# Side-chain changes in an antibody Fv against a CYTH domain-containing protein

The target is a CYTH domain-containing protein from a marine sediment metagenome.

Target sequence: MKFKLNLAERLTLLNLIPKENNFSTLRIIRKFTKELGISDGEYKEFDIVQEGEKITWNVERGLKEKEFEIGEVANQLIVTALEKLDTDKKLEQVHFTIYEKFVKTEKE

Starting Fv, numbered sequentially along each chain: VH: EVHLVESGGGLVQPGRSLRLSCAASGFTNSHHYSHWVRQAPGKGLEWVSDISGSGDYIGYADSVKGRFTVSRDNAKNSLYLQMNSLRGEDTAIYYCAKNLAELKRRGITVEYVWGQGTTVTVSS VL: DIQMTQSPILLSASVGDRVTITCRASQSVSNSLNWYQQRTNGSPRLLIYAASNLASGVPSRFSGSGSGTDFTLTINSLQPDDEADYYCQQVLPDLPRTFGAGTRLEIK

Modelled complex:
Amino acid sequence: MKFKLNLAERLTLLNLIPKENNFSTLRIIRKFTKELGISDGEYKEFDIVQEGEKITWNVERGLKEKEFEIGEVANQLIVTALEKLDTDKKLEQVHFTIYEKFVKTEKE
Amino acid sequence: EVHLVESGGGLVQPGRSLRLSCAASGFTNSHHYSHWVRQAPGKGLEWVSDISGSGDYIGYADSVKGRFTVSRDNAKNSLYLQMNSLRGEDTAIYYCAKNLAELKRRGITVEYVWGQGTTVTVSS
Amino acid sequence: DIQMTQSPILLSASVGDRVTITCRASQSVSNSLNWYQQRTNGSPRLLIYAASNLASGVPSRFSGSGSGTDFTLTINSLQPDDEADYYCQQVLPDLPRTFGAGTRLEIK
């Protein structure tokens, strides 16, 4: 499945993906994390600065989207994580657009 | 608690120079994307210049290219505008503005802050 | 440079009204558009960034919509404190970040 994601969405997904799973699923997570990750060229393009746990960037440059191919297993992990946040009443504004893209594609 | 203070405005003759400063206080970050915006008396807002947090990206309005230079000192959390060859049409209130996106545990924060402005009057 | 055409130039309305201000770009700016409020003798204040995102501390009666070339700022249930000048600004990276000419909102 192909998804267009801006910088904030990519960072939110990287933060959302579970860190514990069985071996075969962790292999998929590792590959997905590498593909979604921010390249060295992108640090300059987005004006990204990282100081410890702080990640900052230029607001307008961060709105630029890239297309990603996301496999079925990774997609299901993302959907499950987002639905759990919804069920637990822990969804935040940062999750809104990725919830729409991965869980809700249209109000039908 | 968070604010920007512009300084360096004044009355100056055409052809002269002024240097504007913008000091930021109360910020936890120094890498704000920074802008100079001016407003002539009774007129709308006009973008003048910007500079990225790293300093790698700089832009100027056509009306000021070659005459104005923007710079920053992140250690002092300060922004500058060197204005050379001033003209009557440069008469305005000059605002500095800063913005930054930050990813935190609870989500993304976007800061946008404007100063109170400093007045530049270019007149014989 | 991208020209920003803002309308109306002057808008007169009553407390409680719903008002709409429009901004048209001479070429696509995607969602890279901000809306600002400036009260008499005051500094500009960000209302909306990225076409539709409400800035921190801005009342929810303000909303933004649009993409590409046509954008709208809407104020629902107009309040006395909303009397001000309103500006759109396109903020595409690496281009001059031009403002619209402004709209004066007067409360009857």
């Amino acid at each position: 499945m192909k998804f267009k994601l801006n910088l904030a969405e990519r960072l939110t997904l990287l933060n959302l993906i579970p860190k514990e799973n069985n071996f075969s699923t962790l292999r998929i997570i590792r590959k997905f994390t590498k593909e979604l990750g921010i390249s060295d060229g992108e640090y300059k393009e987005f004006d990204i600065v990282q100081e410890g746990e702080k990640i900052t960037w230029n607001v307008e440059r961060g709105l630029k989207e890239k297309e990603f191919e996301i496999g079925e297993v990774a997609n299901q992990l993302i959907v499950t994580a987002l639905e759990k946040l919804d069920t637990d009443k822990k969804l935040e504004q940062v999750h809104f657009t990725i919830y729409e893209k991965f869980v809700k594609t249209e109000k039908e | 608690e968070v604010h920007l203070v512009e300084s360096g405005g004044g009355l100056v003759q055409p052809g002269r120079s002024l240097r504007l400063s913008c000091a930021a206080s109360g910020f936890t970050n120094s890498h704000h994307y920074s802008h100079w915006v001016r407003q002539a008396p009774g007129k709308g807002l006009e973008w003048v210049s910007d500079i990225s947090g790293s300093g790698d990206y700089i832009g100027y309005a056509d009306s000021v290219k070659g005459r104005f230079t923007v710079s920053r000192d992140n250690a002092k959390n300060s922004l500058y505008l060197q204005m050379n060859s001033l003209r009557g049409e440069d008469t305005a209130i000059y605002y500095c503005a800063k913005n930054l996106a930050e990813l935190k545990r609870r989500g993304i924060t976007v800061e946008y802050v404007w100063g109170q402005g400093t007045t530049v009057t270019v007149s014989s | 440079d991208i020209q920003m055409t803002q309308s109306p130039i002057l808008l007169s309305a009553s407390v409680g009204d719903r008002v709409t201000i429009t901004c048209r770009a001479s070429q696509s700016v995607s969602n890279s558009l901000n809306w600002y409020q400036q009260r008499t003798n005051g500094s500009p204040r960000l209302l909306i960034y990225a076409a539709s995102n409400l800035a921190s501390g801005v009342p929810s009666r303000f909303s933004g919509s649009g993409s590409g070339t046509d954008f709208t700022l809407t104020i629902n249930s107009l309040q006395p404190d909303d009397e001000a000048d309103y500006y759109c600004q396109q903020v595409l990276p690496d281009l001059p970040r031009t403002f619209g000419a402004g709209t004066r909102l007067e409360i009857k």

All structures and outcomes described here are computed predictions rather than experimental measurements.

## The heavy-chain loops and light-chain CDR3

The first mutant combines heavy-chain Asp56→Gln + Tyr57→Arg + Asn99→Arg + Ala101→Thr. Originally, Asp56 and Tyr57 engage target Lys44, Asn99 grazes target residues 58–60, and Ala101 pairs backbones with target Trp57. The mutant is dropped, with far worse predicted binding. It has no reliable pose, so contacts cannot explain the loss.

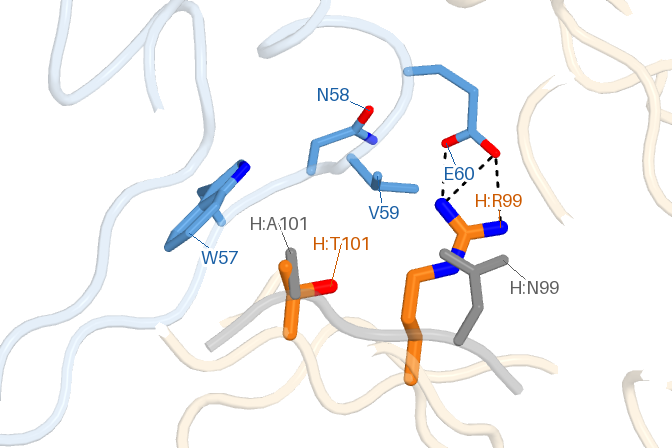
Heavy-chain Ala101→Thr + Asn99→Arg, with old side chains gray, new ones orange, and target Trp57, Asn58, Val59 and Glu60 blue. These views use one predicted model apiece and draw its polar contacts as dashes; the text goes by what most predictions agree on, which may be fewer bonds.

Heavy-chain Thr28→Asn + Gly53→Ala and light-chain Tyr49→Phe + Asp94→Glu alter residues touching target Lys54, Asp47, Val59 and Arg61, respectively. Against the template, the best design so far, predicted binding ranks about equal. The Lys54 hydrogen bond and Arg61 salt bridge disappear, perhaps offset by closer packing against Val59.

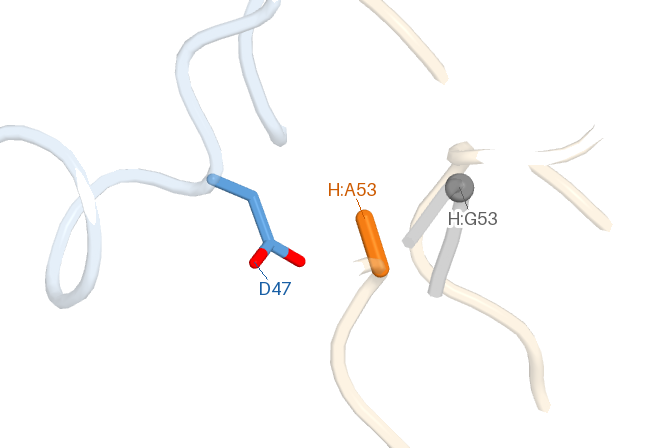
Heavy-chain Gly53→Ala beside target Asp47.

Heavy-chain Gly53→Ala + Ala101→Gln enlarges residues whose backbones bond to target Asp47 and Trp57. On this prediction, binding would be weaker. Both bonds persist and Gln101 adds another to Trp57, but heavy-chain His31 and Ser54 lose contacts. Since Ala53 is tolerated in the preceding combination, polar glutamine on a hydrophobic surface seems the likelier cause.

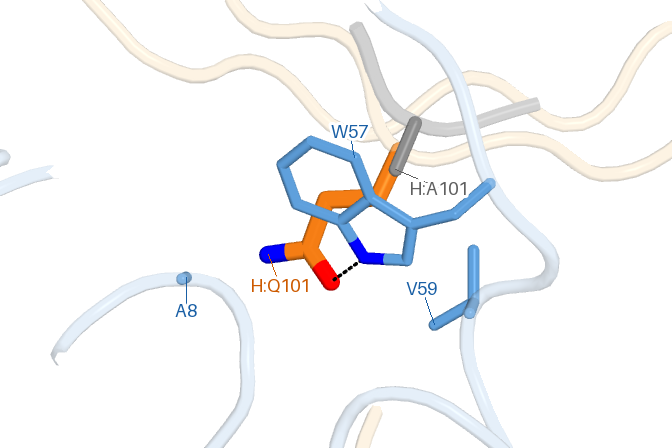
Heavy-chain Ala101→Gln with target Ala8, Trp57 and Val59.

In heavy-chain Gly107→Lys + light-chain Val91→Thr, the original glycine has no lasting contact and the valine rests against target Glu60. Predicted affinity increases, and this mutant becomes the template. Thr91 stays against Glu60, while Lys107 brushes target Glu92. Either may suit its acidic neighbour better, but their effects are not separated.

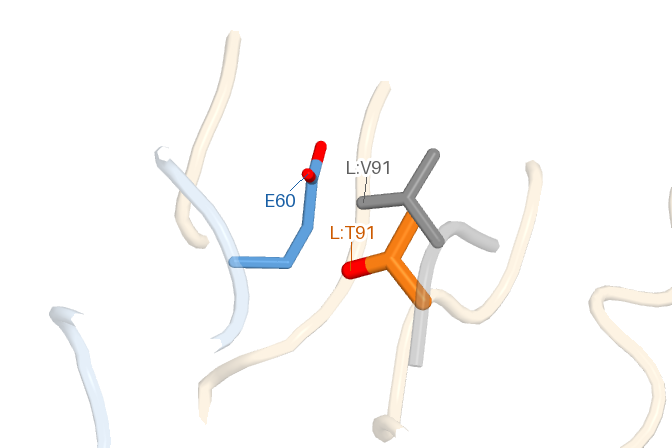
Light-chain Val91→Thr beside target Glu60.

## Around the target strand at Thr56 and Trp57

Heavy-chain Leu100→Glu + Arg105→Phe replaces a leucine touching target Thr56 and an arginine salt-bridged to target Glu53. The net result is poorer predicted binding. Both new residues touch the same partners, but the salt bridge is gone. That loss, or added negative charge near an acidic surface, may be responsible.

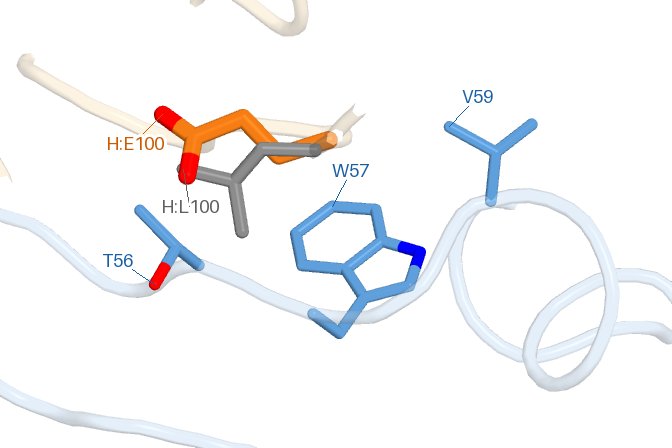
Heavy-chain Leu100→Glu with target Thr56, Trp57 and Val59.

Heavy-chain Ala101→Met lengthens a side chain lying against target Trp57 and Val59. The mutant is predicted to bind better and is kept as the template. Methionine retains the backbone bond and also reaches target Leu63. A flexible, nonpolar chain probably covers this patch better than short alanine, without the cost of burying glutamine's amide.

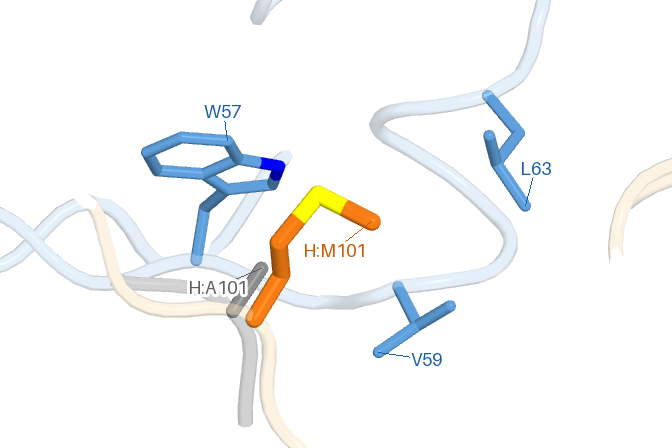
Heavy-chain Ala101→Met with target Trp57, Val59 and Leu63.

## The strand and its flanking helices

Heavy-chain Asp56→Arg reverses the charge of a residue that now lacks a stable target contact. Compared with the template, predicted binding ranks about the same. Arginine lies against target Lys44, where like charges may cancel any packing benefit.

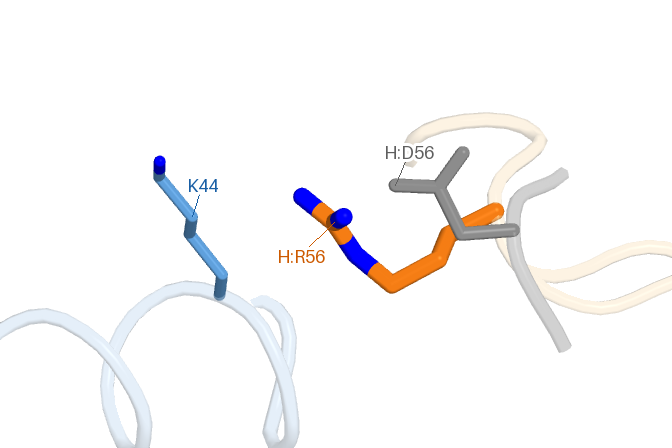
Heavy-chain Asp56→Arg beside target Lys44.

Heavy-chain Leu100→Arg replaces a leucine now touching target Thr56 and Trp57. As modelled, binding would be essentially no different. Arginine keeps the Thr56 contact despite approaching positively charged target Lys54, suggesting that its aliphatic stem can substitute for leucine.

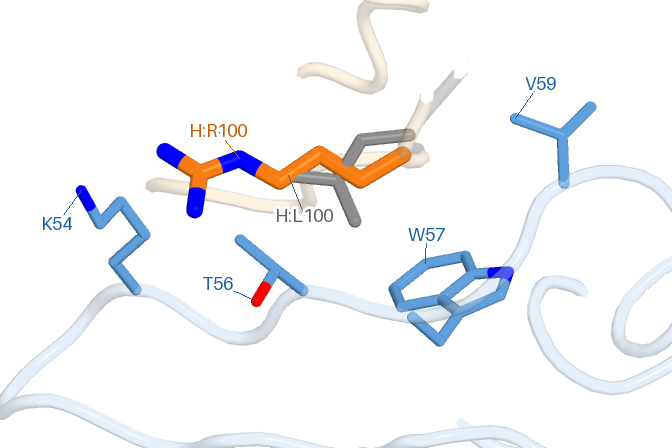
Heavy-chain Leu100→Arg with target Lys54, Thr56, Trp57 and Val59.

Heavy-chain Leu100→Lys + Arg106→Gly and light-chain Thr91→Val + Pro93→Val alter residues touching target Thr56, Glu92, Glu60 and Arg61, respectively. Predicted affinity is maintained. Lys100 still meets Thr56 and Gly106 pairs backbones with target Val94, while heavy-chain contacts with target Asp47 and Val49 are lost. Gains and losses may balance.

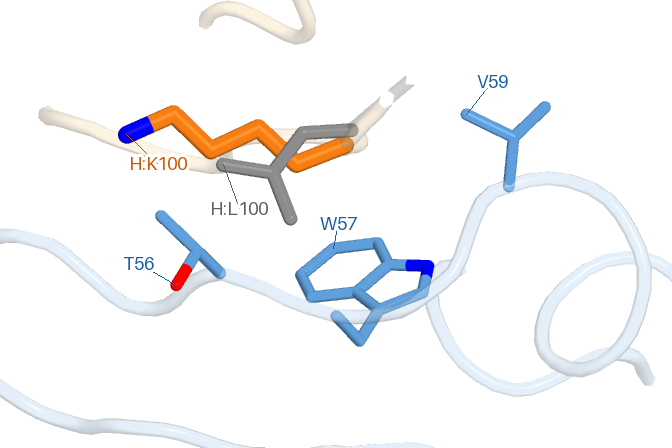
Heavy-chain Leu100→Lys with target Thr56, Trp57 and Val59.

In heavy-chain Leu100→Tyr + light-chain Pro93→Ala, the leucine starts against target Thr56 and Trp57, and the proline against target Arg61 and Lys64. Overall, predicted binding is little affected. Tyrosine keeps only Thr56 and alanine only Arg61. New hydrogen bonds from heavy-chain Tyr33 may compensate.

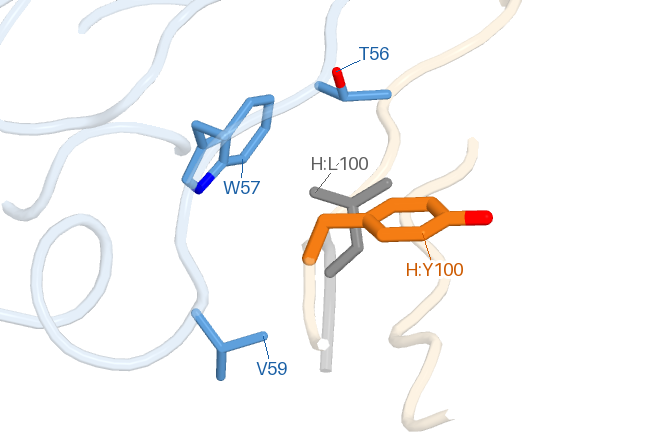
Heavy-chain Leu100→Tyr with target Thr56, Trp57 and Val59.

## The polar surfaces around the strand

Heavy-chain Arg106→Gly removes a side chain resting on target Glu92. Predicted binding shows neither gain nor loss. Glycine only skims target Glu92 and Val94, so the arginine's contact appears dispensable.

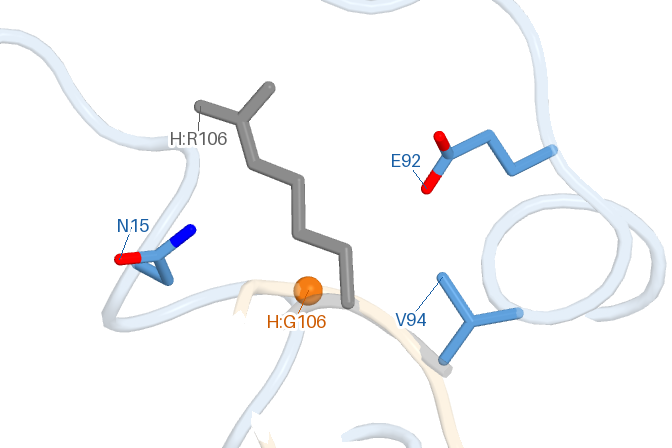
Heavy-chain Arg106→Gly with target Asn15, Glu92 and Val94.

Heavy-chain Tyr33→His + Gly53→Lys changes residues contacting target Asn58 and Asp47. The mutant ranks level with the template for predicted binding. His33 hydrogen-bonds to Asn58, and Lys53 keeps the Asp47 bond while reaching target Val49. Position 53 probably tolerates side chains because it bonds through its backbone.

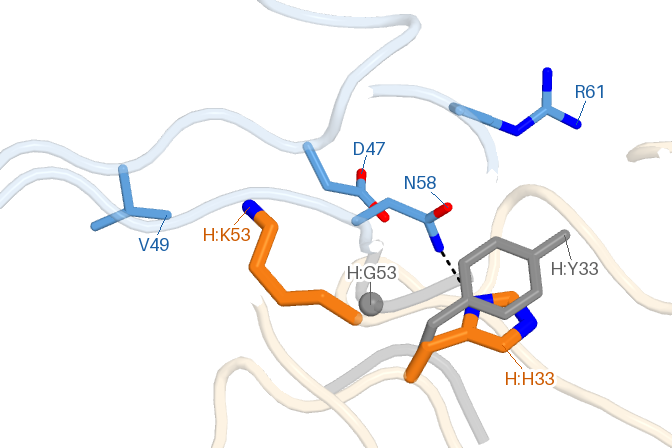
Heavy-chain Tyr33→His + Gly53→Lys with target Asp47, Val49, Asn58 and Arg61.

Heavy-chain Asn99→Ser shortens a residue touching target Val59. Binding is expected to stay much the same. Serine makes only glancing contact with target Val59 and Glu60, suggesting that the original packing contributes little.

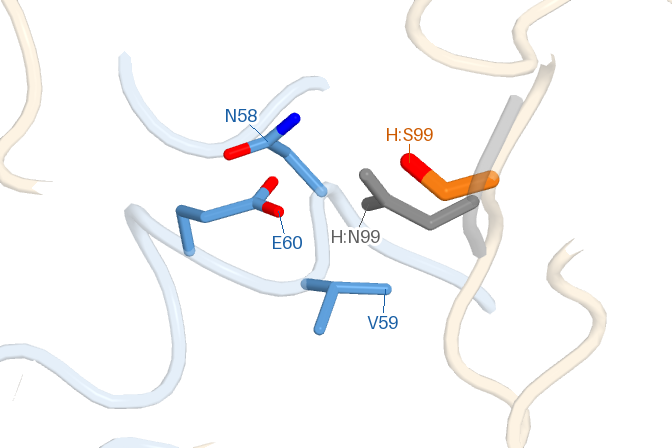
Heavy-chain Asn99→Ser with target Asn58, Val59 and Glu60.

Heavy-chain Asp56→Arg + Leu100→Arg + Glu102→Val comes with light-chain Ser32→Tyr. Beforehand, Asp56 and Ser32 lack stable partners, Leu100 touches target Thr56 and Trp57, and Glu102 touches target Lys54 and Thr56. Predicted affinity increases, and all four changes enter the template.

Arg56 hydrogen-bonds to the backbone of target Lys44, Arg100 stays on Thr56, Val102 keeps the glutamate's partners, and Tyr32 covers target Glu60 and Leu63. Each arginine is neutral alone, so the added aromatic surface or valine's preference for strands may explain the gain, although the changes could also act jointly.

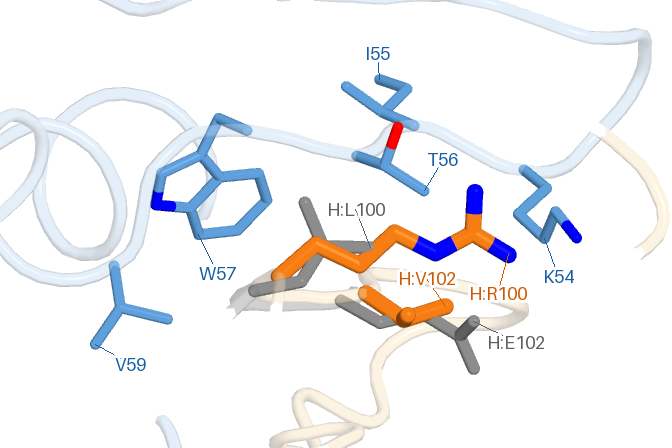
Heavy-chain Glu102→Val + Leu100→Arg with target Lys54, Ile55, Thr56, Trp57 and Val59.

Heavy-chain Thr28→Asp replaces a residue hydrogen-bonded to target Lys54. On balance, predicted binding is unaffected, and the template stands. Aspartate forms a salt bridge with Lys54 but approaches target Glu51, so attraction and repulsion plausibly cancel.

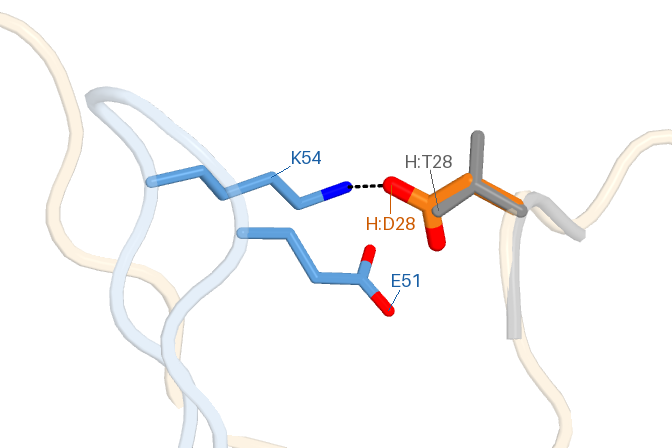
Heavy-chain Thr28→Asp with target Glu51 and Lys54.

## The whole interface

The best design carries heavy-chain Asp56→Arg + Leu100→Arg + Ala101→Met + Glu102→Val + Gly107→Lys and light-chain Ser32→Tyr + Val91→Thr. Its interface is modelled with confidence, and its predicted binding is far better than that of the starting Fv.

Final sequence: VH: EVHLVESGGGLVQPGRSLRLSCAASGFTNSHHYSHWVRQAPGKGLEWVSDISGSGRYIGYADSVKGRFTVSRDNAKNSLYLQMNSLRGEDTAIYYCAKNRMVLKRRKITVEYVWGQGTTVTVSS VL: DIQMTQSPILLSASVGDRVTITCRASQSVSNYLNWYQQRTNGSPRLLIYAASNLASGVPSRFSGSGSGTDFTLTINSLQPDDEADYYCQQTLPDLPRTFGAGTRLEIK

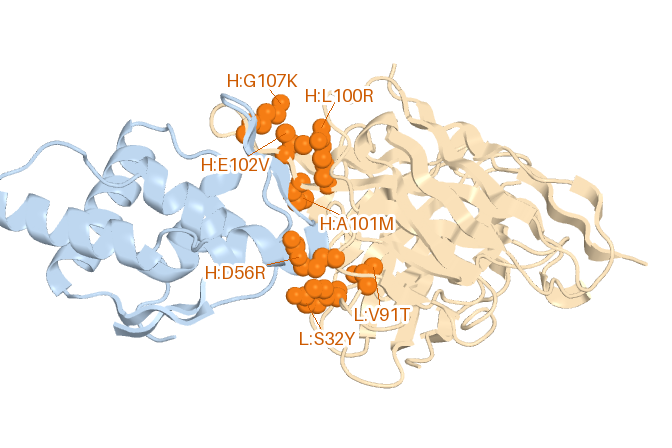
The final complex, with the target pale blue, the binder pale orange and changed side chains as orange spheres.

The predictions favor a binder whose heavy-chain residues 101 and 103 pair backbones with target Trp57 and Ile55. Nonpolar heavy-chain Met101, Leu103 and Ile108 surround that tryptophan, and the methionine is the only gain traced to a single change. Alongside, heavy-chain Gly53 and Ser54 hydrogen-bond to target Asp47, while light-chain Arg97 and Asp94 complement the charges of target Glu60 and Arg61. Aromatic Tyr32 and polar Thr91 on the light chain, and Val102 and Lys107 on the heavy chain, are favored as parts of combinations.

Heavy-chain positions 28, 56, 99 and 106 tolerate the single changes tried, and position 100 accepts basic or aromatic residues. The predictions caution against polar side chains at heavy-chain 101, and against an acid at 100 together with loss of Arg105, although both warnings rest on combined changes.